# Varying a nanobody against a bacterial DUF1844 protein

The target was a DUF1844 domain-containing protein from bacteria.

Target sequence: MEKHTTEPLDYPQVNFTNFVISLSTSALFQFGDFPEYEGGKAEKNLPAAKQTIDILDMLNEKTKGNLDQNEASLIQGVLYELKMRYVKEKV

Starting nanobody, numbered sequentially along the chain: QVQLQESGGGLVQAGGSLRLSCAASGTTDIILLAGWYRQAPGKEREFVATISYLGGTGYADSVKGRFTISRDNAKNTVYLQMNSLKPEDTAVYYCAVHPLLRLTEKYWGQGTQVTVSS

Structure prediction before any mutation:
Amino acid sequence: MEKHTTEPLDYPQVNFTNFVISLSTSALFQFGDFPEYEGGKAEKNLPAAKQTIDILDMLNEKTKGNLDQNEASLIQGVLYELKMRYVKEKV
Amino acid sequence: QVQLQESGGGLVQAGGSLRLSCAASGTTDIILLAGWYRQAPGKEREFVATISYLGGTGYADSVKGRFTISRDNAKNTVYLQMNSLKPEDTAVYYCAVHPLLRLTEKYWGQGTQVTVSS
Repeated sequence: MEKHTTEPLDYPQVNFTNFVISLSTSALFQFGDFPEYEGGKAEKNLPAAKQTIDILDMLNEKTKGNLDQNEASLIQGVLYELKMRYVKEKV
Repeated sequence: QVQLQESGGGLVQAGGSLRLSCAASGTTDIILLAGWYRQAPGKEREFVATISYLGGTGYADSVKGRFTISRDNAKNTVYLQMNSLKPEDTAVYYCAVHPLLRLTEKYWGQGTQVTVSS
């Protein structure tokens, strides 16, 4: 049973999974799914979303042969989802 | 498949507090992004607060310093602590989430009414 006493407060562990999660979060903001702060207005930034996807593609390529099964499945699943979303947004 | 259960709304006097909860069920997926929105009668739905899986938060200017969003990842539950409530906070409050393995989909709750009397 987990408790609230984590200390320090969620400075994320530096690992591949958390980095991929962080980039996925950025892509969702760039697709406009949640407006960050700006007056309740969601703003799509498809060029930024494309850049985030390209970063993930580059990361996947540079890490070939160095990921465990969970890490590889994660980045490939995220890339699939983001690329499908990007295609949907371009039509 | 993803089901969102909002709770904690109600009637409260100005200056009071409420805590909203949004429990996600029907999935074992990570809730990557979650947020709260609100819609007052005759107005468009507006953003209130957001929280990411890793703990990053964002707030609308109208609620900064009064509202705090948090989450319990073990329970797949997102919270909105609302302090110093004002009559203009009266609205239906909606929870919205993006599961990690459903990045093309955004799921909404049915909403919970918050009414702040003067």

All structures and binding outcomes here were predicted by computer, and none was measured.

## The three CDRs and the target's helices

The first variant changed the nanobody's L to R at position 54, in CDR2, and came out behind the starting design in the prediction. The leucine had rested against the target's N18, I21 and S22, while the arginine variant could not be placed reliably. A long, charged side chain probably suited this uncharged stretch of helix poorly. The starting design remained the baseline.

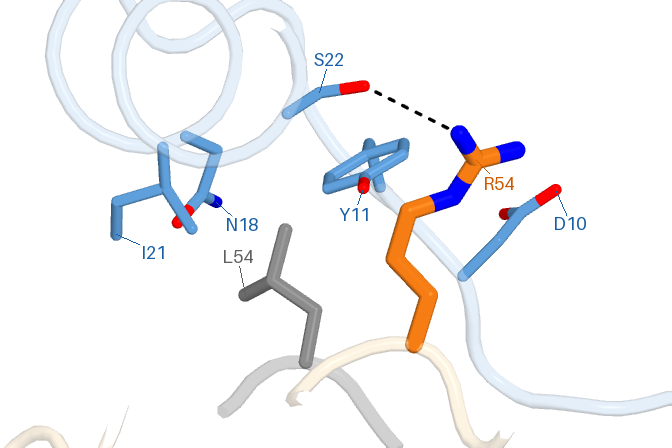
L to R at position 54 near target N18, I21 and S22, with the old side chain in gray, the new one in orange and target residues in blue. Each close-up shows one of several predicted models, with close polar atoms joined by dashes; the discussion ignores those that don't recur across predictions.

Next came L to S at position 32, in CDR1, with A to G at position 96, in CDR3. Predicted binding was reduced. L32 had touched the target's S24 and L28, and A96 the target's F34, but no convincing complex emerged for the variant. Both changes removed nonpolar surface, so either could have been responsible.

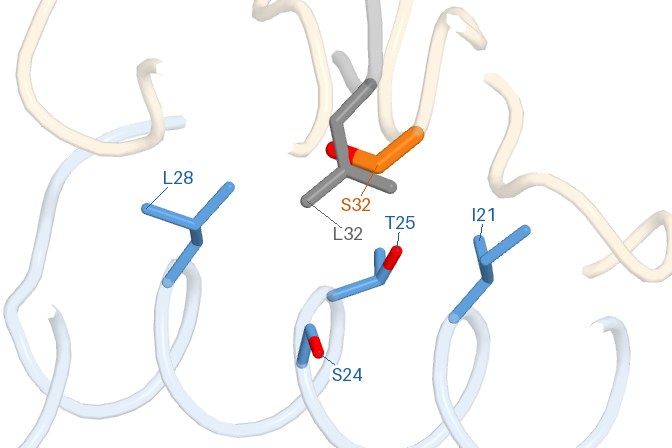
L to S at position 32, beside target S24, T25 and L28.

Changing L to D at position 100, in CDR3, was predicted to weaken binding. The leucine had only grazed the target's S24, L74 and V78, yet the aspartate left the binding arrangement uncertain. Even a light contact may resist a charge when the surroundings are mostly hydrophobic.

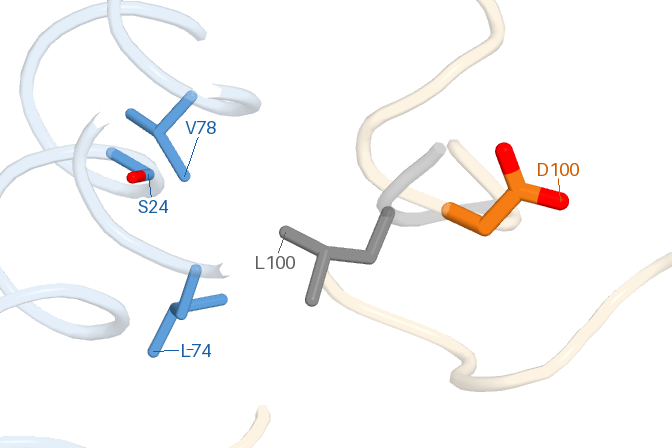
L to D at position 100, near target S24, L74 and V78.

One variant combined T to V at position 50, H to N at position 98 and T to S at position 104. It came out far ahead in the prediction and became the baseline. In CDR2, valine settled against the target's F34, which threonine had only brushed. In CDR3, N98 kept the histidine's hydrogen bond to target D33 and its contact with L28, but no longer lay against F34. S104 still touched target R85, and added a hydrogen bond to E81 along with backbone bonds to E81 and K88. A better hydrophobic fit and new polar contacts may both have helped, though no single change could take the credit.

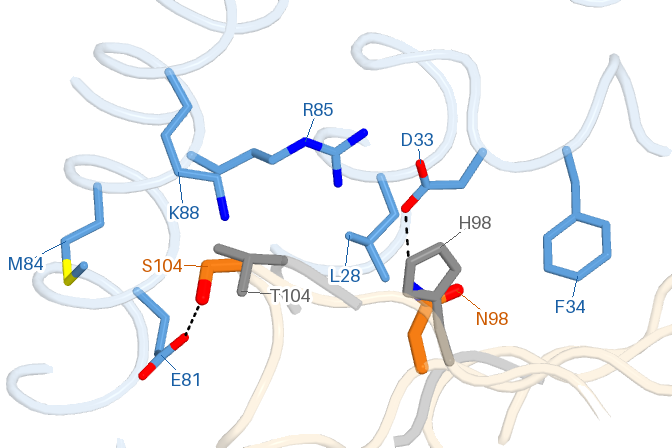
H to N at position 98 and T to S at position 104, with target L28, D33, F34, E81, R85 and K88.

With L to V at position 32, the nanobody was predicted to bind more tightly, and this change was carried forward too. In the baseline, leucine had reached the target's I21, S24 and L28, whereas valine met T25 and L28. The nanobody's L100 also gained contact with target I21 and V78, and its L54 with N18. The shorter, still hydrophobic side chain may have let the neighboring loops sit closer.

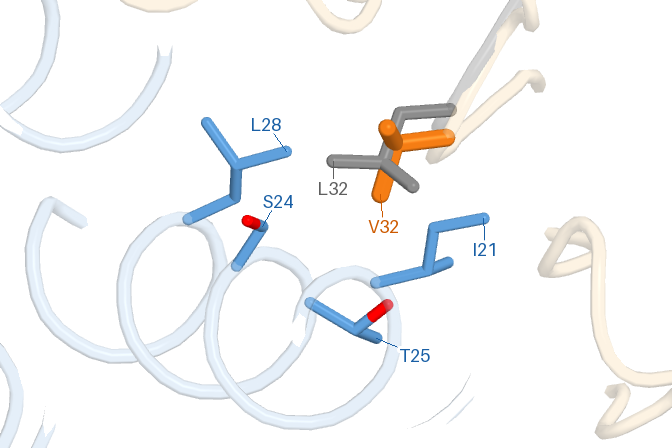
L to V at position 32, against target I21, S24, T25 and L28.

## Around the target's D33 and F34 loop

Swapping N to L at position 98 was predicted to be very harmful. Leucine touched the target's L28 and D33 but could not make the asparagine's hydrogen bond to D33. A salt bridge between the nanobody's K64 and target E38 also disappeared. Leaving an acidic group beside a hydrocarbon, without its bonding partner, was a likely cost.

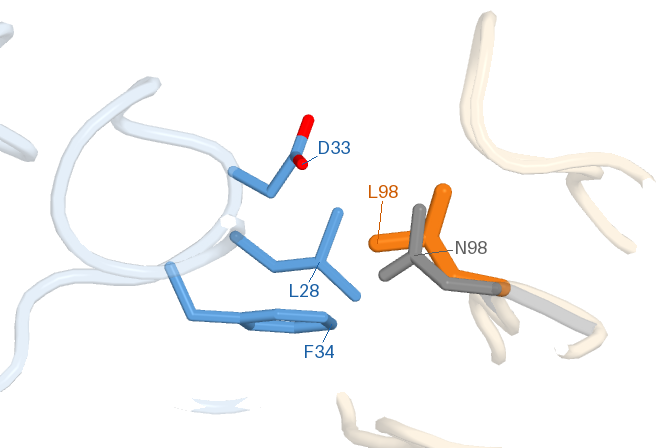
N to L at position 98, near target L28, D33 and F34.

The pairing of L to H at position 33 with A to R at position 96 fell far behind the baseline in the prediction. L33, in CDR1, had nestled among the target's T25, L28, F29 and F34, and A96 had sat at the edge of F34. The variant had no dependable modelled position on the target. Added polarity in this oily cluster, or the bulk of arginine, could have been the cause.

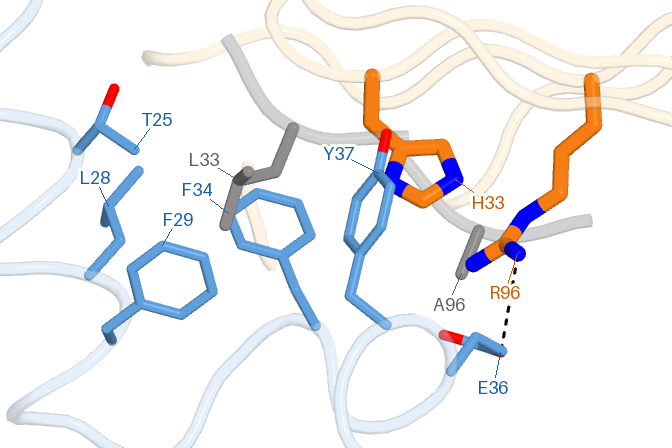
L to H at position 33 and A to R at position 96, with target T25, L28, F29 and F34.

Another variant carried L to G at position 54, E to Y at position 105 and K to R at position 106. It was predicted to bind more weakly. Glycine gave up the leucine's fit against the target's P12, N18, I21 and S22, and tyrosine lost the glutamate's salt bridge to target K88. Arginine reproduced the lysine's contacts with target D33 and F34, so the first two changes were the likelier sources of the drop.

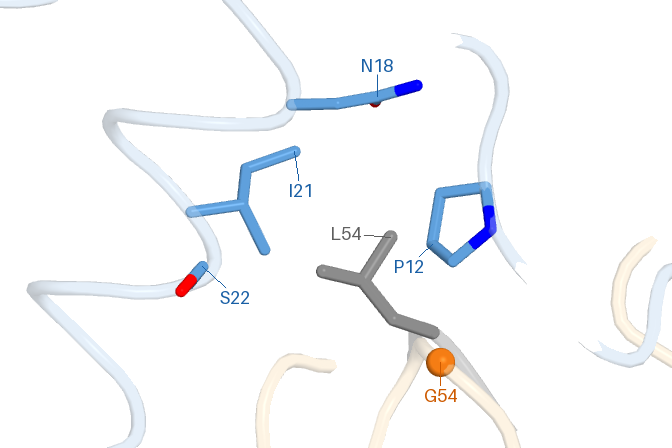
L to G at position 54, beside target P12, N18, I21 and S22.

After a change of A to I at position 34, in CDR1, predicted binding was sharply reduced. Alanine had been just within reach of the target's F34, and isoleucine made no consistent target contact. Meanwhile, the nanobody's L33 lost target T25 and its L103 lost V78. The larger side chain may have disturbed the loops from within the nanobody.

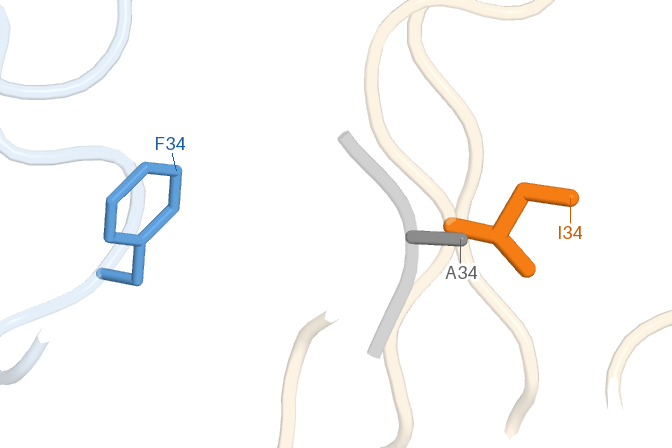
A to I at position 34 of the nanobody, near the target's F34.

Together, N to H at position 98 and S to R at position 104 were predicted to weaken binding greatly. Histidine kept the hydrogen bond to target D33, while arginine replaced the serine's side-chain hydrogen bond to target E81 with a salt bridge and also reached M84. The nanobody's K64 lost its salt bridge to target E38. These contacts did not clearly explain so large a decline.

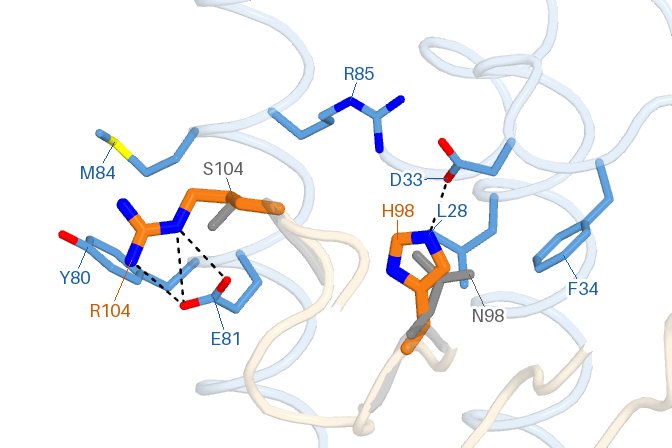
N to H at position 98 and S to R at position 104, with target D33, E81, M84 and R85.

## CDR2 and the flanks of CDR3

L to F at position 54 was tried alongside K to L at position 106. Predicted binding improved, and both changes entered the baseline. Phenylalanine met the same target residues as leucine, P12, N18, I21 and S22, presumably covering them more fully. L106 stayed against target D33 and F34 without the lysine's hydrogen bond to the D33 backbone. Elsewhere, the nanobody's A96 gained contact with target F34, L101 with G77, and L103 a backbone bond to R85, while its E105 lost the salt bridge to K88. The added nonpolar contact may have outweighed the polar losses, but the two changes were not tested separately.

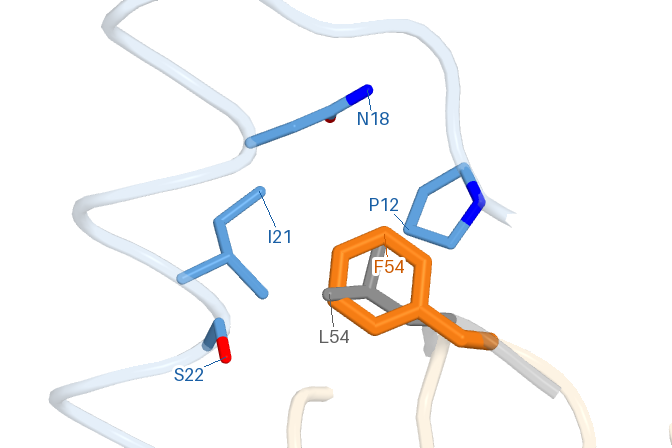
L to F at position 54, against target P12, N18, I21 and S22.

S to A at position 104 was predicted to be harmless, with no clear gain, so serine stayed. Alanine retained the backbone hydrogen bond to the target's E81 but lost the side-chain bond to it and the backbone bond to K88. The serine hydroxyl therefore seemed dispensable.

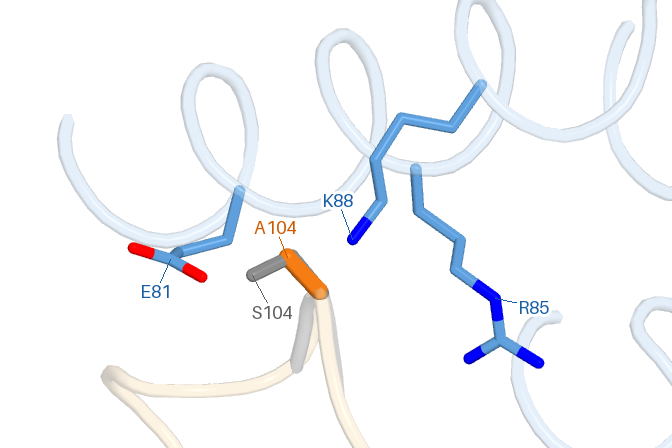
S to A at position 104, near target E81, R85 and K88.

A variant with V to R at position 32 and L to F at position 100 was predicted to bind much more weakly. V32 had fitted against the target's T25 and L28, and L100 against its I21, L74 and V78. With both enlarged, and one now charged, no trustworthy complex was found. Crowding against the target's helices was a plausible reason.

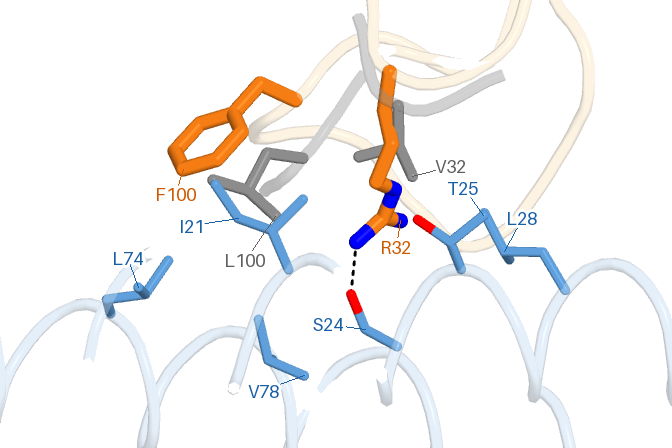
V to R at position 32 and L to F at position 100, with target I21, T25, L28, L74 and V78.

On its own, L to H at position 103 came out behind in the prediction. This CDR3 leucine had bridged two target helices, touching L28 on one and V78 and L82 on the other. Histidine kept only a backbone hydrogen bond to target E81, and the neighboring S104 lost its bonds to that residue. The polar ring seemed unable to take over the leucine's hydrophobic role.

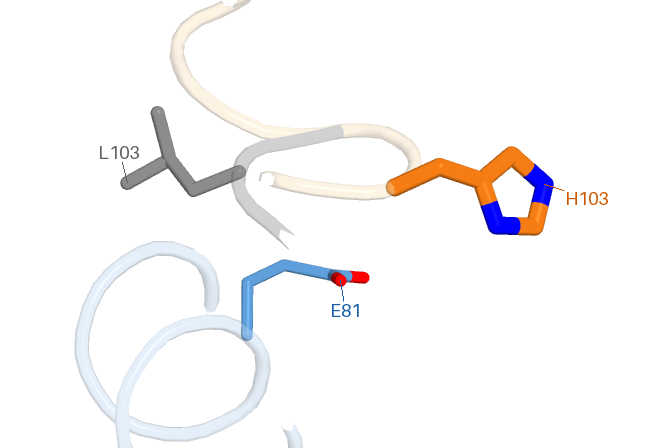
L to H at position 103 near target E81, with the old nanobody laid onto the new pose.

Predicted binding dropped steeply for the combination of L to H at position 33, R to G at position 102 and L to I at position 103. Histidine preserved the leucine's contacts with target T25, L28, F29 and F34, adding a hydrogen bond to the T25 backbone. Position 102 only skimmed target E81 before and after. Isoleucine, however, lost the contacts with target L28, V78 and L82. Its different branching may have fitted poorly, although glycine could also have loosened the loop, and burying histidine may have carried its own cost.

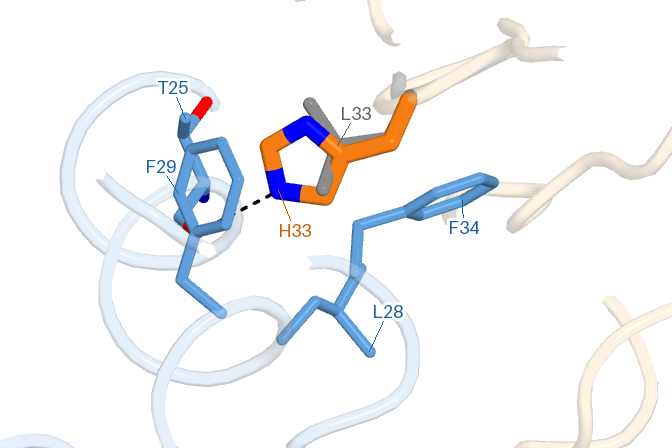
L to H at position 33, among target T25, L28, F29 and F34.

## The helix face from target N18 to F29

V to A at position 32, F to L at position 54 and N to H at position 98 were jointly predicted to be harmful. Alanine lost the target's L28 and scarcely reached T25. Leucine held on to target N18 and S22 but not P12 or I21, while histidine kept the asparagine's contacts. Thinner coverage of the helix was a reasonable explanation, though the changes could not be separated.

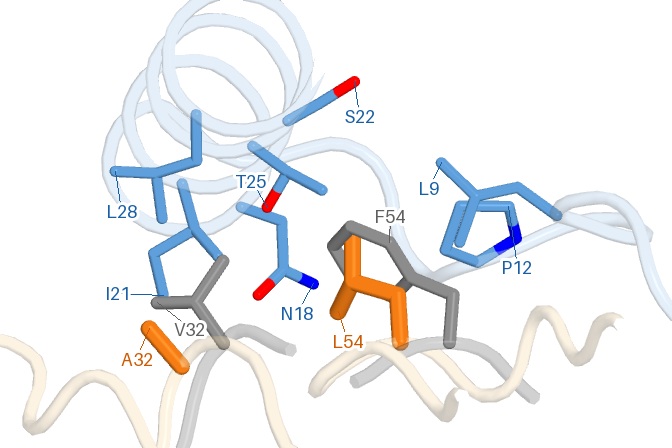
V to A at position 32 and F to L at position 54, with target P12, N18, I21, S22, T25 and L28.

Combining V to K at position 50 with N to Y at position 98 reduced predicted binding. Lysine kept the contact with target F34, reached F29 and bonded to the E36 backbone. Tyrosine kept the hydrogen bond to target D33 and added one to R85. However, the nanobody's L33, A96 and L100 lost target T25, F34 and V78, respectively. The larger side chains may have made their new contacts at the expense of the surrounding fit.

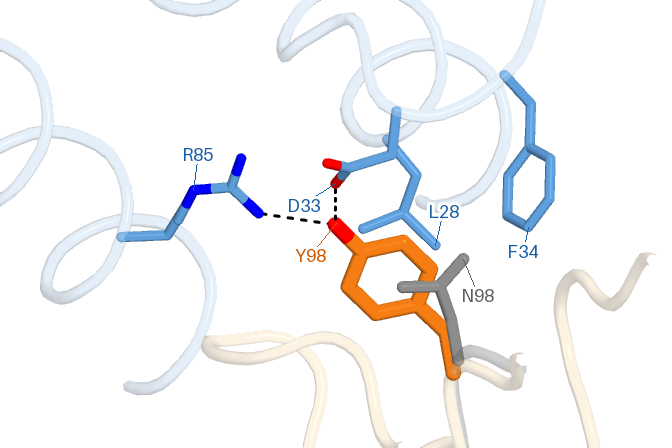
N to Y at position 98, with target L28, D33, F34 and R85.

The variant with L to I at position 33 and F to Y at position 54 trailed the baseline in the prediction. Isoleucine touched the same target residues as leucine. Tyrosine stayed against target P12, I21 and S22 and formed hydrogen bonds to the backbone of N18 and S22. In CDR3, L101 lost target G77 and L103 its backbone bond to R85. The local contacts offered no clear reason for the decline.

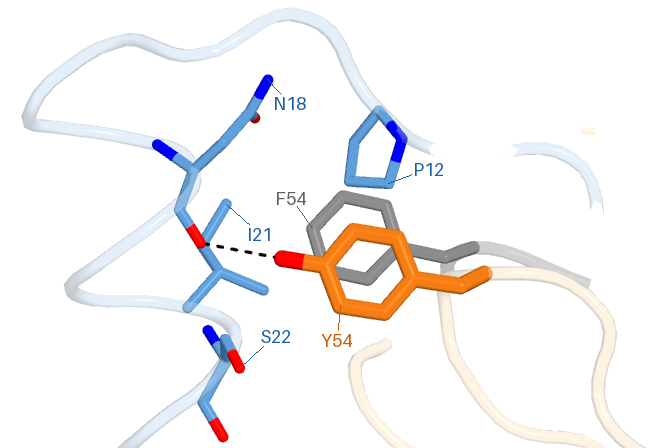
F to Y at position 54, beside target P12, N18, I21 and S22.

With F to H at position 54 and L to H at position 101, predicted binding was essentially unchanged, and the baseline stood. H54 still lay against the target's P12, N18 and I21, and made a hydrogen bond to S22. H101 lost the leucine's contact with target G77 and only brushed E81. Both sites appeared to tolerate a polar ring, unless a gain at one masked a loss at the other.

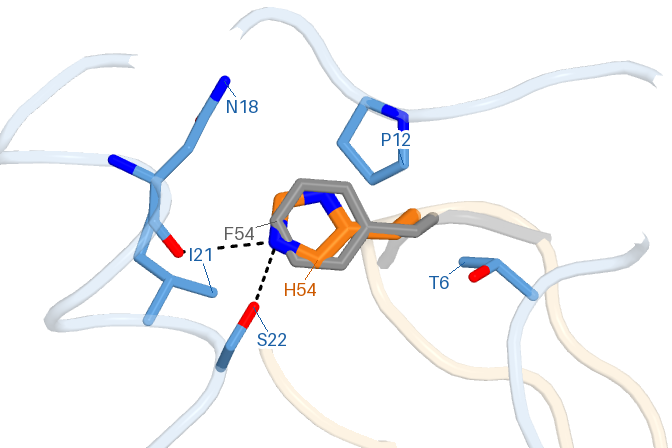
F to H at position 54, near target P12, N18, I21 and S22.

## The interface as a whole

The best design was the baseline reached by adding F54 and L106, and it also carried V32, V50, N98 and S104. It was predicted to bind far more tightly than the starting nanobody, with a confidently modelled interface.

Final sequence: QVQLQESGGGLVQAGGSLRLSCAASGTTDIIVLAGWYRQAPGKEREFVAVISYFGGTGYADSVKGRFTISRDNAKNTVYLQMNSLKPEDTAVYYCAVNPLLRLSELYWGQGTQVTVSS

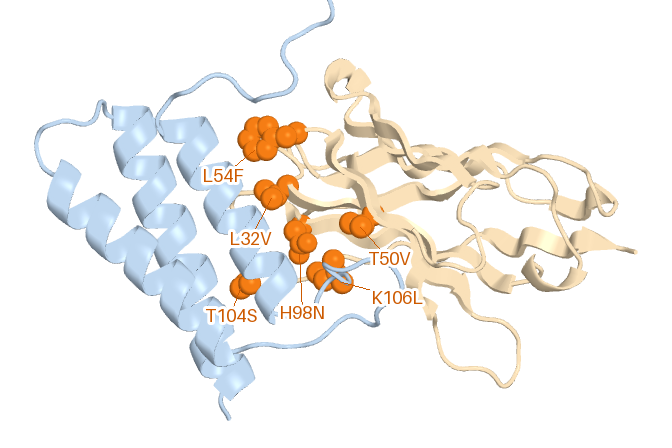
The final complex, with the target in pale blue, the nanobody in pale orange and side chains that differ from the start as orange spheres.

The predictions favored well-fitted hydrophobic side chains across the target's two helices. On the nanobody, that meant valine at position 32 against target T25 and L28, leucine at 33 reaching F29 and F34, leucine at 100 against I21, L74 and V78, and leucine at 103 between L28, V78 and L82. Position 54, over target P12, N18, I21 and S22, did well with phenylalanine, and histidine appeared acceptable.

At the target's loop, the favored design surrounded F34 with the nanobody's Y37, F47, V50, A96 and L106. Position 98 did best with a compact hydrogen-bond partner for target D33, namely asparagine. Position 104 worked with serine or alanine, both bonding to target E81 through the backbone.

The predictions argued against charge at nanobody positions 54 and 100, extra bulk at 34, and leucine at 98. Less directly, because they came with other changes, arginine at 32, 96 or 104 and histidine at 33 were also disfavored. New hydrogen bonds and salt bridges were no guarantee of better predicted binding, especially when the hydrophobic fit around them slipped.